# Designing a minibinder for an actinomycete protein

The target is the mycothiol-dependent maleylpyruvate isomerase metal-binding domain-containing protein from Actinomycetes.

Target sequence: MSEGTISSGWDVLDASHEALRTAVRAVPADGWDLPTPCGEWTVTQVFQHAVGDQIGFAAALTGEPGPDFDPFAPSGELEGADPAVLLEDALARAAKAWAGVDRDTAEVPVPVPPHRLSPWSGSAACGLDAAVHAWDIARATGRPSPLTPESARPLLEVAREIVEPLRPYGAYAAALAPEQGDDDVADLLRYLGRDPHWTAPRGDDGGRG

Starting binder sequence: MELTPGDLVVIYWKLWELLLYELKPDGTPYTWEEAYDEAEKLYREHPEEVIEEMKKSDRRPFFL

Folding the sequences together gives this model.
């Protein structure tokens, strides 16, 4: 457990939170408007979404208030807010909420279909959101991936449980085909519709339509 | 009637609409469970209206 960091008591979630911290801390001052692998969203928008989702998991578990902004229509404007402060508040809320979960309960409420998951699957789903968006941010800013094979394997397990049933309904991007030489991180990313070799759209042609 | 994954996408979209942009009739915010219950109720009673509302919105139901 990192100094001063609240542990959730769920290894996959804690590792995923640390991945997000690493990615966000590394964003340069001029990196917040960069495009990301996450659809049309900038680094700021992915950050806002990830923060809001962590708060949403806490809200589902404890009944505490959810985010006071829309994580699915993120503004892309920090308006002077310190992203480190926003991040640590969101991660602390999620970690505290998950720490309070009885590991022997059959199911807990989650802010994603199917509405309730086992405590392990729920905490891993919360971690999946943090981890994949950590990668989106790191990739956008030219930083090393914050994901490891050890964290990617359980994240892929939960992704198979929650993502595949919703793909036909447009909720999640289509998986990309596996490639030879893929490690566990690449397997996770392709399953989630991310190209491990993603590069930003070329700005030299004004590919902006 | 049993809810499909597609039904849940619409219900979760409406849930977030209630949480973010609406108040209960007594003027207080929805809790998560209250918003889910109301969204499911609205969807089961008026599915076409909720679907049309979602289609007009720029907000996506989920994004990962």
């Amino acid at each position: 457990m990192s100094e001063g960091t609240i542990s959730s008591g769920w290894d996959v979630l804690d590792a995923s939170h640390e991945a997000l911290r690493t990615a966000v801390r590394a964003v340069p001052a001029d990196g917040w408007d960069l495009p990301t692998p996450c659809g049309e969203w900038t680094v700021t928008q992915v950050f806002q979404h990830a923060v809001g989702d962590q708060i949403g998991f806490a809200a589902a578990l404890t009944g505490e208030p959810g985010p006071d902004f829309d994580p699915f229509a993120p503004s892309g404007e920090l308006e002077g807010a310190d992203p480190a402060v926003l991040l640590e508040d969101a991660l602390a809320r999620a970690a505290k909420a998950w720490a309070g979960v009885d590991r022997d309960t059959a199911e807990v409420p989650v802010p994603v279909p199917p509405h309730r998951l086992s405590p392990w699957s729920g905490s891993a789903a919360c971690g999946l959101d943090a981890a994949v968006h950590a990668w989106d941010i790191a990739r956008a800013t030219g930083r090393p991936s914050p994901l490891t094979p050890e964290s990617a394997r359980p994240l892929l397990e939960v992704a198979r449980e929650i993502v595949e049933p919703l793909r036909p309904y447009g909720a999640y991007a289509a998986a990309l085909a596996p490639e030879q030489g893929d490690d566990d991180v690449a397997d996770l990313l392709r399953y989630l519709g991310r190209d491990p070799h993603w590069t930003a759209p070329r700005g030299d042609d004004g590919g902006r339509g | 009637m049993e809810l499909t994954p597609g039904d849940l996408v619409v219900i979760y979209w409406k849930l977030w609409e209630l949480l973010l942009y609406e108040l209960k009739p007594d003027g207080t915010p929805y809790t998560w469970e209250e918003a889910y219950d109301e969204a499911e109720k609205l969807y089961r009673e008026h599915p076409e209206e909720v679907i049309e509302e979602m289609k007009k919105s720029d907000r996506r139901p989920f994004f990962l």

All structures and effects on binding described here are computed predictions, untested by experiment.

## The binder's tail and first helix

If the starting binder acquires F to Y at position 62 and L to E at position 64, which way does predicted binding move? Downward, so neither substitution is kept. In the binder's tail loop, Y62 meets target A171, whereas F62 rests on target P113. E64 forms a salt bridge with target R194 but gives up leucine's packing against target L128 and D129. That packing may be worth more than the charge pair, though this mutant cannot separate the two substitutions.

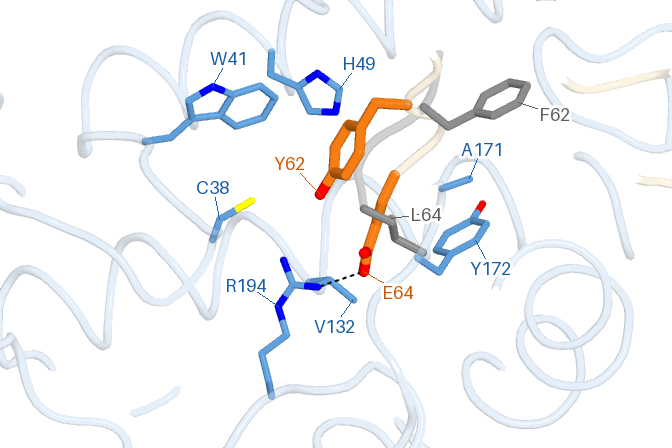
F to Y at position 62 and L to E at position 64 near target A171, Y172 and R194, with old side chains gray, new ones orange and target residues blue. Here and below, any dashes link polar atoms that lie close in one sampled model; only those that persist from model to model count as bonds in the text.

Is the binder predicted to bind better with P to W at position 5 and L to D at position 64? No, far worse. P5, in the first helix, normally sits against target P165 and Y169, and L64 against target L128, D129 and Y172. The mutant cannot be placed reliably on the target, so there are no new contacts to explain the drop.

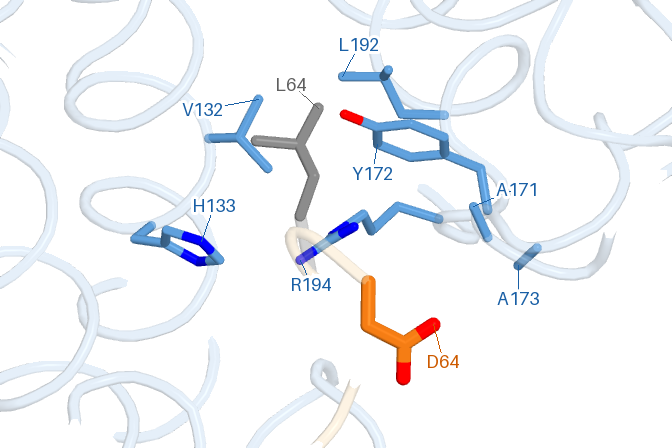
L to D at position 64, with target H133, Y172, L192 and R194.

Would L to I at position 64 strengthen the modeled grip? No, it stays roughly where it was, and leucine remains. Isoleucine still touches target L128 and Y172, although the contact with target D129 and the backbone hydrogen bond to target R194 disappear. The site seems to tolerate a different hydrocarbon shape of the same size.

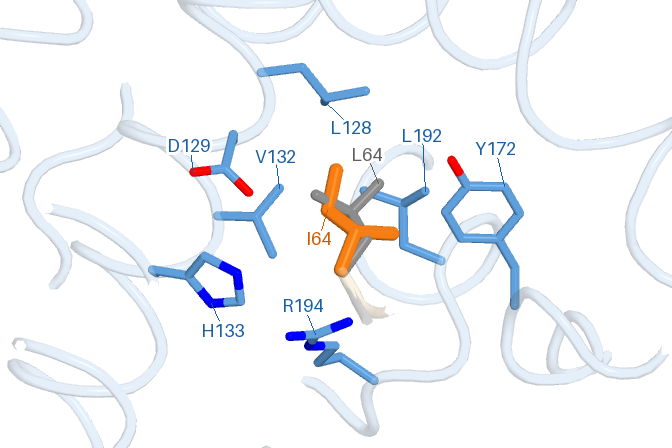
L to I at position 64, with target L128, D129, Y172 and R194.

What does W to F at position 16 do to predicted binding? It becomes weaker. From the first helix, tryptophan spans target loop residues P67, P71 and F72, while phenylalanine reaches only F72. Prolines stack well against aromatic faces, and the smaller ring probably covers too little of this patch.

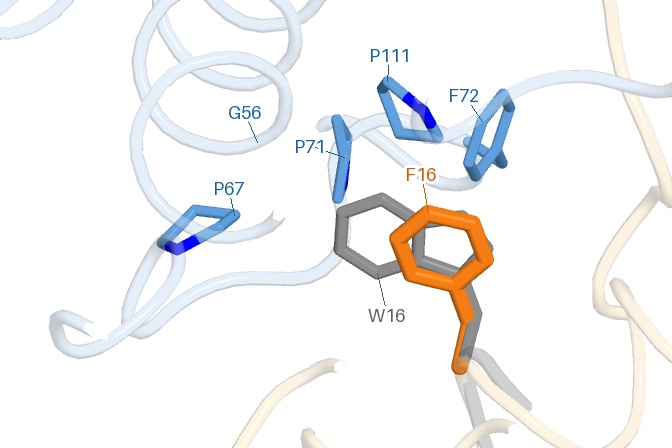
W to F at position 16, with target P67, P71 and F72.

Suppose the binder takes on R to E at position 59: where is binding expected to go? Downward. R59, in the tail, lies against target D70 and F72 and forms a salt bridge with the aspartate. Glutamate loses these contacts and puts a negative charge beside D70, probably turning attraction into repulsion.

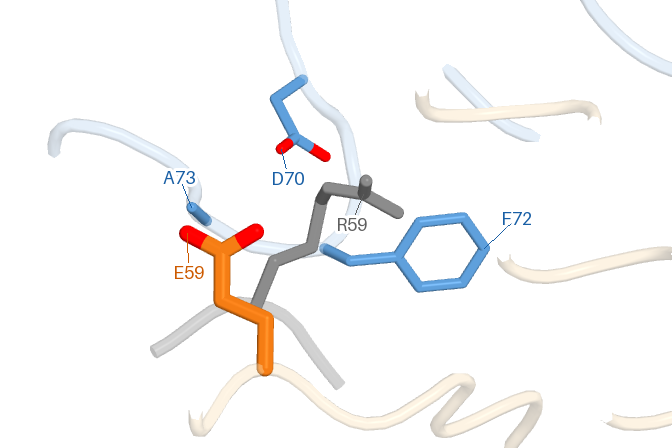
R to E at position 59, with target D70, F72 and A73.

Does the binder hold the target better with L to R at position 8? No, the prediction is far worse. L8, in the first helix, covers target P113 and P114, whose nonpolar rings offer little to a charged side chain. That mismatch is a plausible cause, but the mutant has no trustworthy bound arrangement to confirm it.

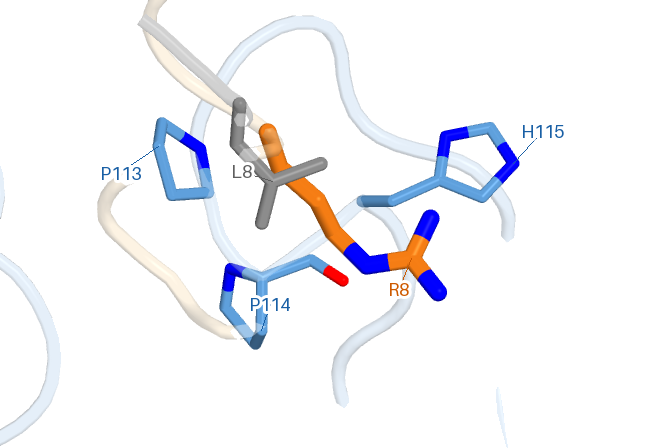
L to R at position 8, with target P113, P114 and H115.

Would F to E at position 62 tighten the binder's grip? Yes, predicted binding strengthens greatly, and this mutant replaces the start as the best design so far. Residue 62 leaves target P113 for target A171 and Y172. Binder F63 gains packing against target F72 and a backbone-to-backbone hydrogen bond with target A171, while binder R60 meets target W41. The glutamate forms no salt bridge, so the benefit may come from the whole tail settling differently.

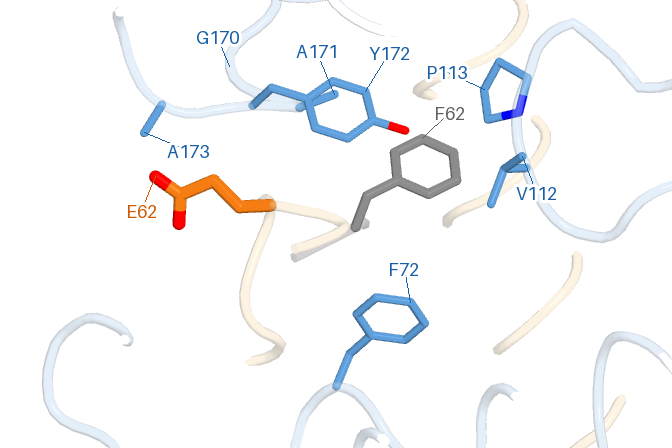
F to E at position 62, with target F72, P113, A171 and Y172.

What consequence does L to F at position 19 have? Computed binding becomes stronger, and F19 joins E62 in the best design so far. Leucine at this first-helix position has no lasting contact with the target, whereas the larger ring reaches target A59 and G66. Such small residues plausibly leave room for an aromatic face to lie close. Contacts also shift around binder L8, Y12 and F63, so the effect may not be purely local.

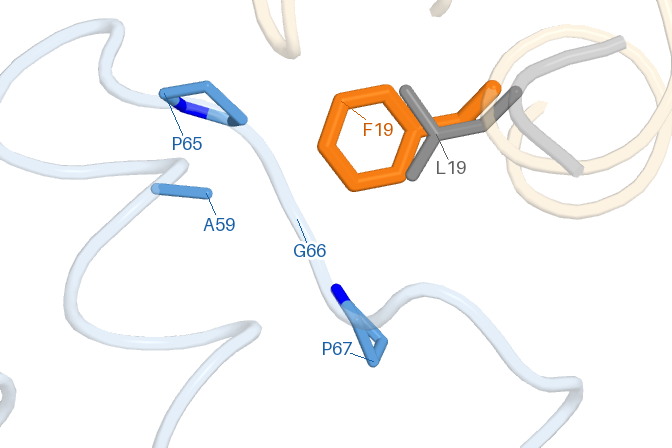
L to F at position 19, with target A59, P65, G66 and P67.

If the best design so far acquires Y to R at position 21 and L to E at position 64, which way does predicted binding move? Sharply downward. In the first helix, R21 trades tyrosine's hydrogen bond and packing with target D70 for a salt bridge. E64 pairs with target R194 but loses target L128, D129, Y172 and L192. The new charge pairs apparently fail to repay the lost packing, though neither substitution can be blamed alone.

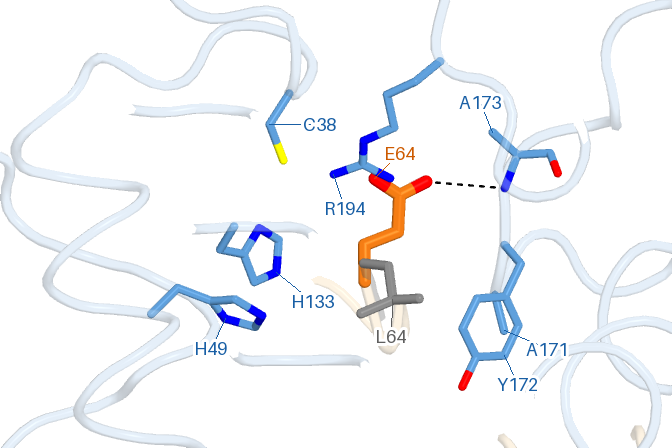
L to E at position 64, with target H133, Y172 and R194.

Is binding expected to improve with E to G at position 62 and L to F at position 64? No, it is far worse. G62 only grazes target F72 and A171, where glutamate rests against target A171 and A173. F64 keeps much of leucine's packing and reaches target I162, but loses target L192 and the backbone hydrogen bond to target R194. A floppier tail, an oversized ring or both could be responsible.

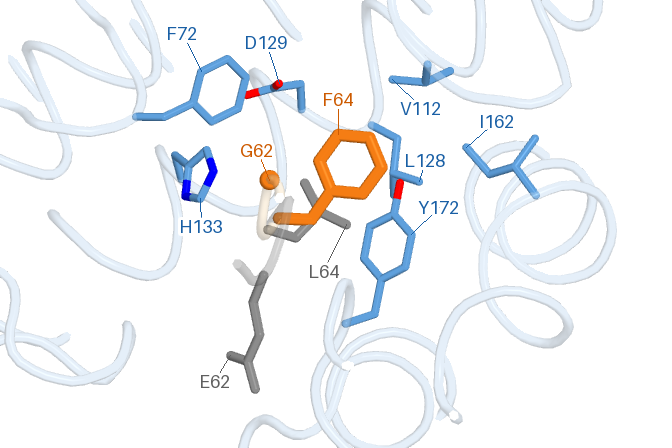
E to G at position 62 and L to F at position 64, with target F72, L128, I162 and Y172.

## The binder's helices and the target loop from P109 to R116

Would E to A at position 33 strengthen the modeled grip? No, it stays about level, and the substitution is not kept. E33, in the second helix, touches target P109 and forms a salt bridge with target R116. Alanine does neither, which suggests that these contacts add little net benefit.

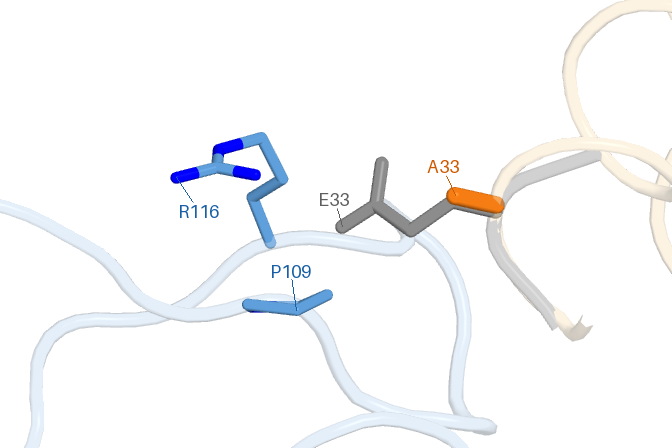
E to A at position 33, with target P109 and R116.

What does E to I at position 33 do to predicted binding? It becomes much weaker. Isoleucine retains target P109 and loses the salt bridge, but alanine loses that bridge without harm. Farther away, binder R60 lets go of target W41 and F72, and binder E62 of target A171. The disturbed tail may matter, but the local contacts do not explain this result.

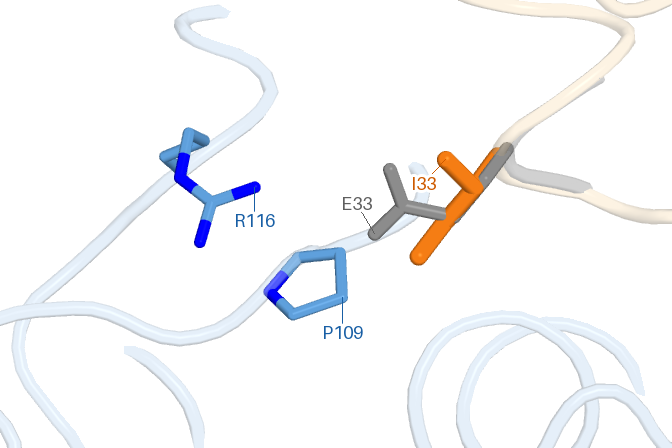
E to I at position 33, with target P109 and R116.

With Y to L at position 21 and E to N at position 33, where is binding expected to go? Steeply downward. Neither new side chain keeps a stable contact, so position 21 loses target D70, and position 33 loses target P109 and R116. Since alanine is tolerated at 33, suspicion falls on the missing tyrosine and its hydrogen bond, but asparagine could carry a cost of its own.

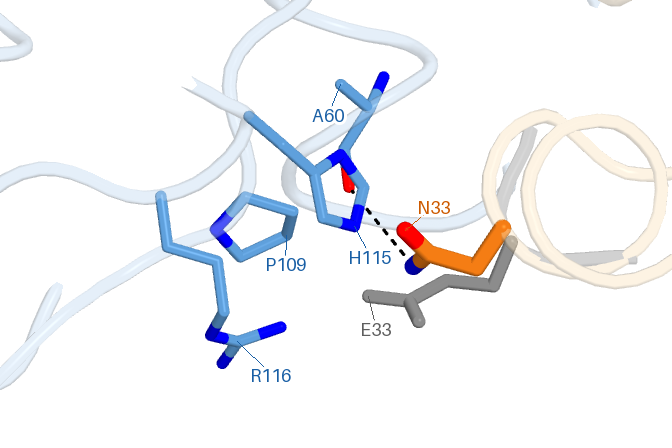
E to N at position 33, with target A60, P109, H115 and R116.

Does the binder bind better with Y to T at position 12 and L to T at position 15? Yes, the prediction is better, and both first-helix substitutions enter the best design so far. Y12 contacts target F72, P111, V112, P113 and H115, while T12 keeps only V112 and P113. T15 loses leucine's faint touch on target H115. Binder W16 now lies against target P111 and takes over the hydrogen bond that Y12 made to its backbone, and binder L20 reaches target P67. Smaller side chains may let their neighbors settle closer, although the credit belongs to the pair.

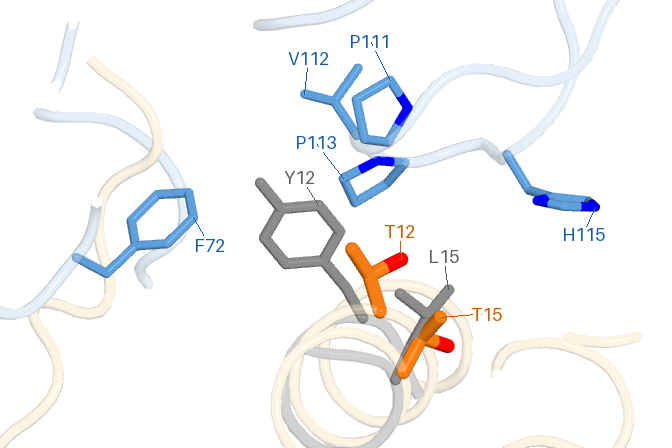
Y to T at position 12 and L to T at position 15, with target P111, V112, P113 and H115.

Would V to A at position 9 firm up the predicted grip? No, it hardly moves, and valine stays. Alanine loses valine's contact with target Y169 and only brushes target P113 and L166. A turn earlier in the first helix, binder P5 picks up target L166, perhaps offsetting the loss.

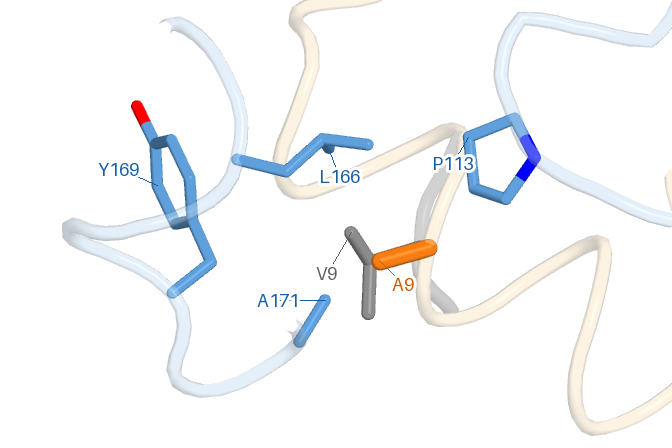
V to A at position 9, with target P113, L166 and Y169.

What consequence does E to L at position 33 have for computed binding? Essentially none, so glutamate stays. Leucine keeps target P109 without the bridge to target R116. Elsewhere, binder L8 and T12 gain contacts with target H115, while binder W16 loses target P111. Leucine and alanine both suit helices better than isoleucine, which branches next to the backbone. That might explain their different outcomes, although leucine is tested in a binder that also carries T12 and T15.

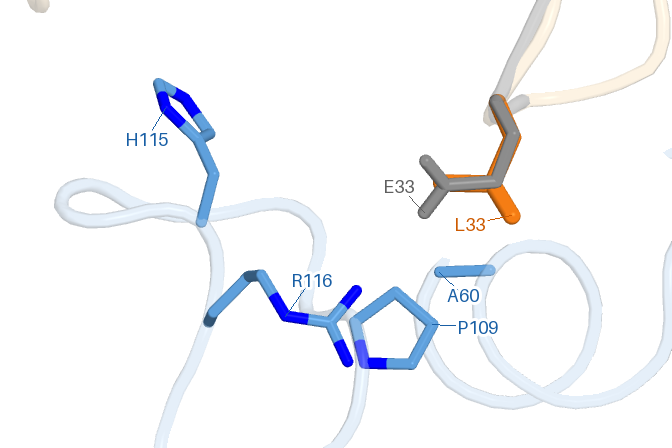
E to L at position 33, with target P109, H115 and R116.

## The second helix and the tip of the tail

If the best design so far acquires E to V at position 33 and L to R at position 64, which way does predicted binding move? Downward. V33 touches target P109 but cannot pair with target R116. R64 leaves the site lined by target L128, Y172 and L192 for target C38 and W41, and binder R60 loses its hold on target W41 and F72. Either the emptied site or valine's isoleucine-like branching could account for the decline.

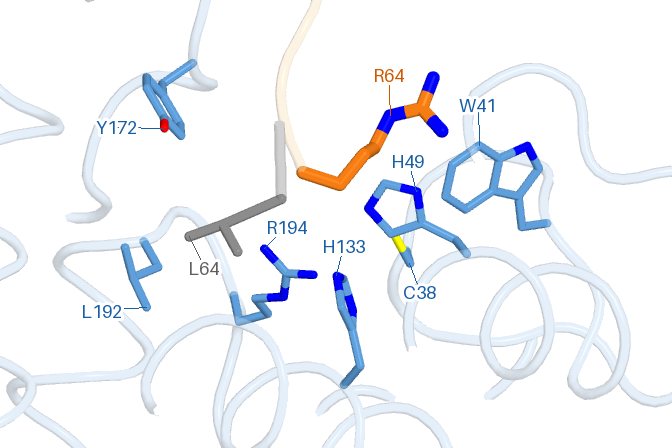
L to R at position 64, with target C38, W41, Y172 and L192.

Is the binder predicted to bind better with F to M at position 63? No, about the same, and phenylalanine stays. Methionine preserves the packing against target F72, V112, A171 and Y172, along with the backbone hydrogen bond to A171. It loses target P113 and adds a backbone hydrogen bond to target H49. A flexible nonpolar chain seems able to stand in for the ring.

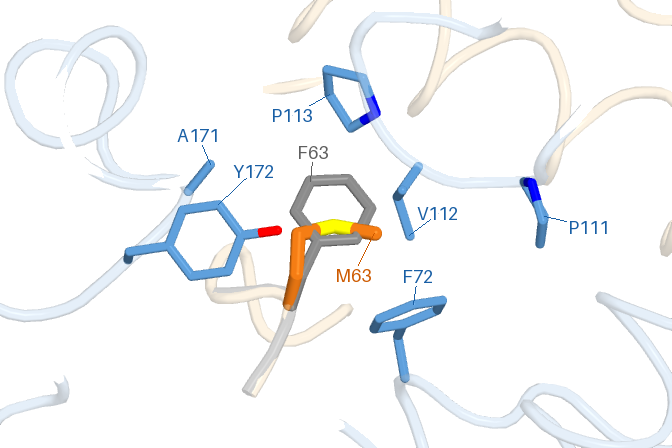
F to M at position 63, with target F72, V112, A171 and Y172.

## The interface as a whole

The best design overall carries Y to T at position 12, L to T at position 15, L to F at position 19 and F to E at position 62. It is predicted to bind far better than the start, and its interface is modeled with confidence.

Final binder sequence: MELTPGDLVVITWKTWELFLYELKPDGTPYTWEEAYDEAEKLYREHPEEVIEEMKKSDRRPEFL

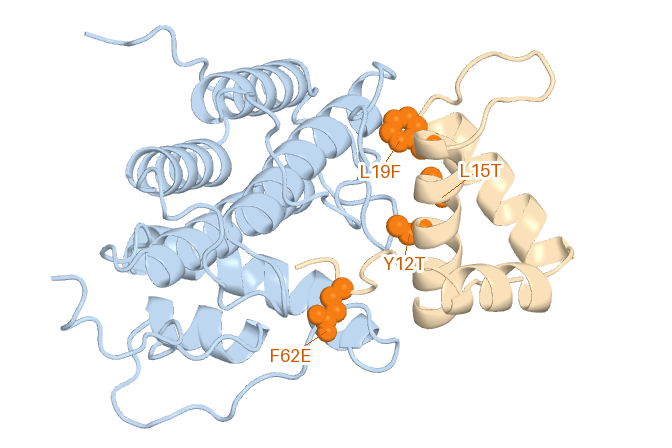
The whole final complex, with the target pale blue, the binder pale orange and the side chains that differ from the start as orange spheres.

The predictions favor a first helix that lays nonpolar side chains across the target's proline-rich loops. That means leucine at position 8 against target P114, tryptophan at 16 across target P67, P71, F72 and P111, and phenylalanine at 19 beside target A59 and G66, with small threonines favored together at 12 and 15. Around target D70, they favor a positive arginine at 59 and, less certainly, a hydrogen-bonding tyrosine at 21.

In the tail, they favor glutamate over phenylalanine at 62, against target A171 to A173, followed by phenylalanine or methionine at 63 and leucine or isoleucine at 64, against target L128 and Y172. Positions 9 and 33 each accept alanine with little predicted change.

The predictions argue against arginine at 8, a smaller ring at 16, isoleucine at 33 and a negative charge at 59. Every mutant with a charged side chain at 64 also fares worse, though always alongside another substitution, which suggests that nonpolar packing there is worth keeping even when a salt bridge is within reach.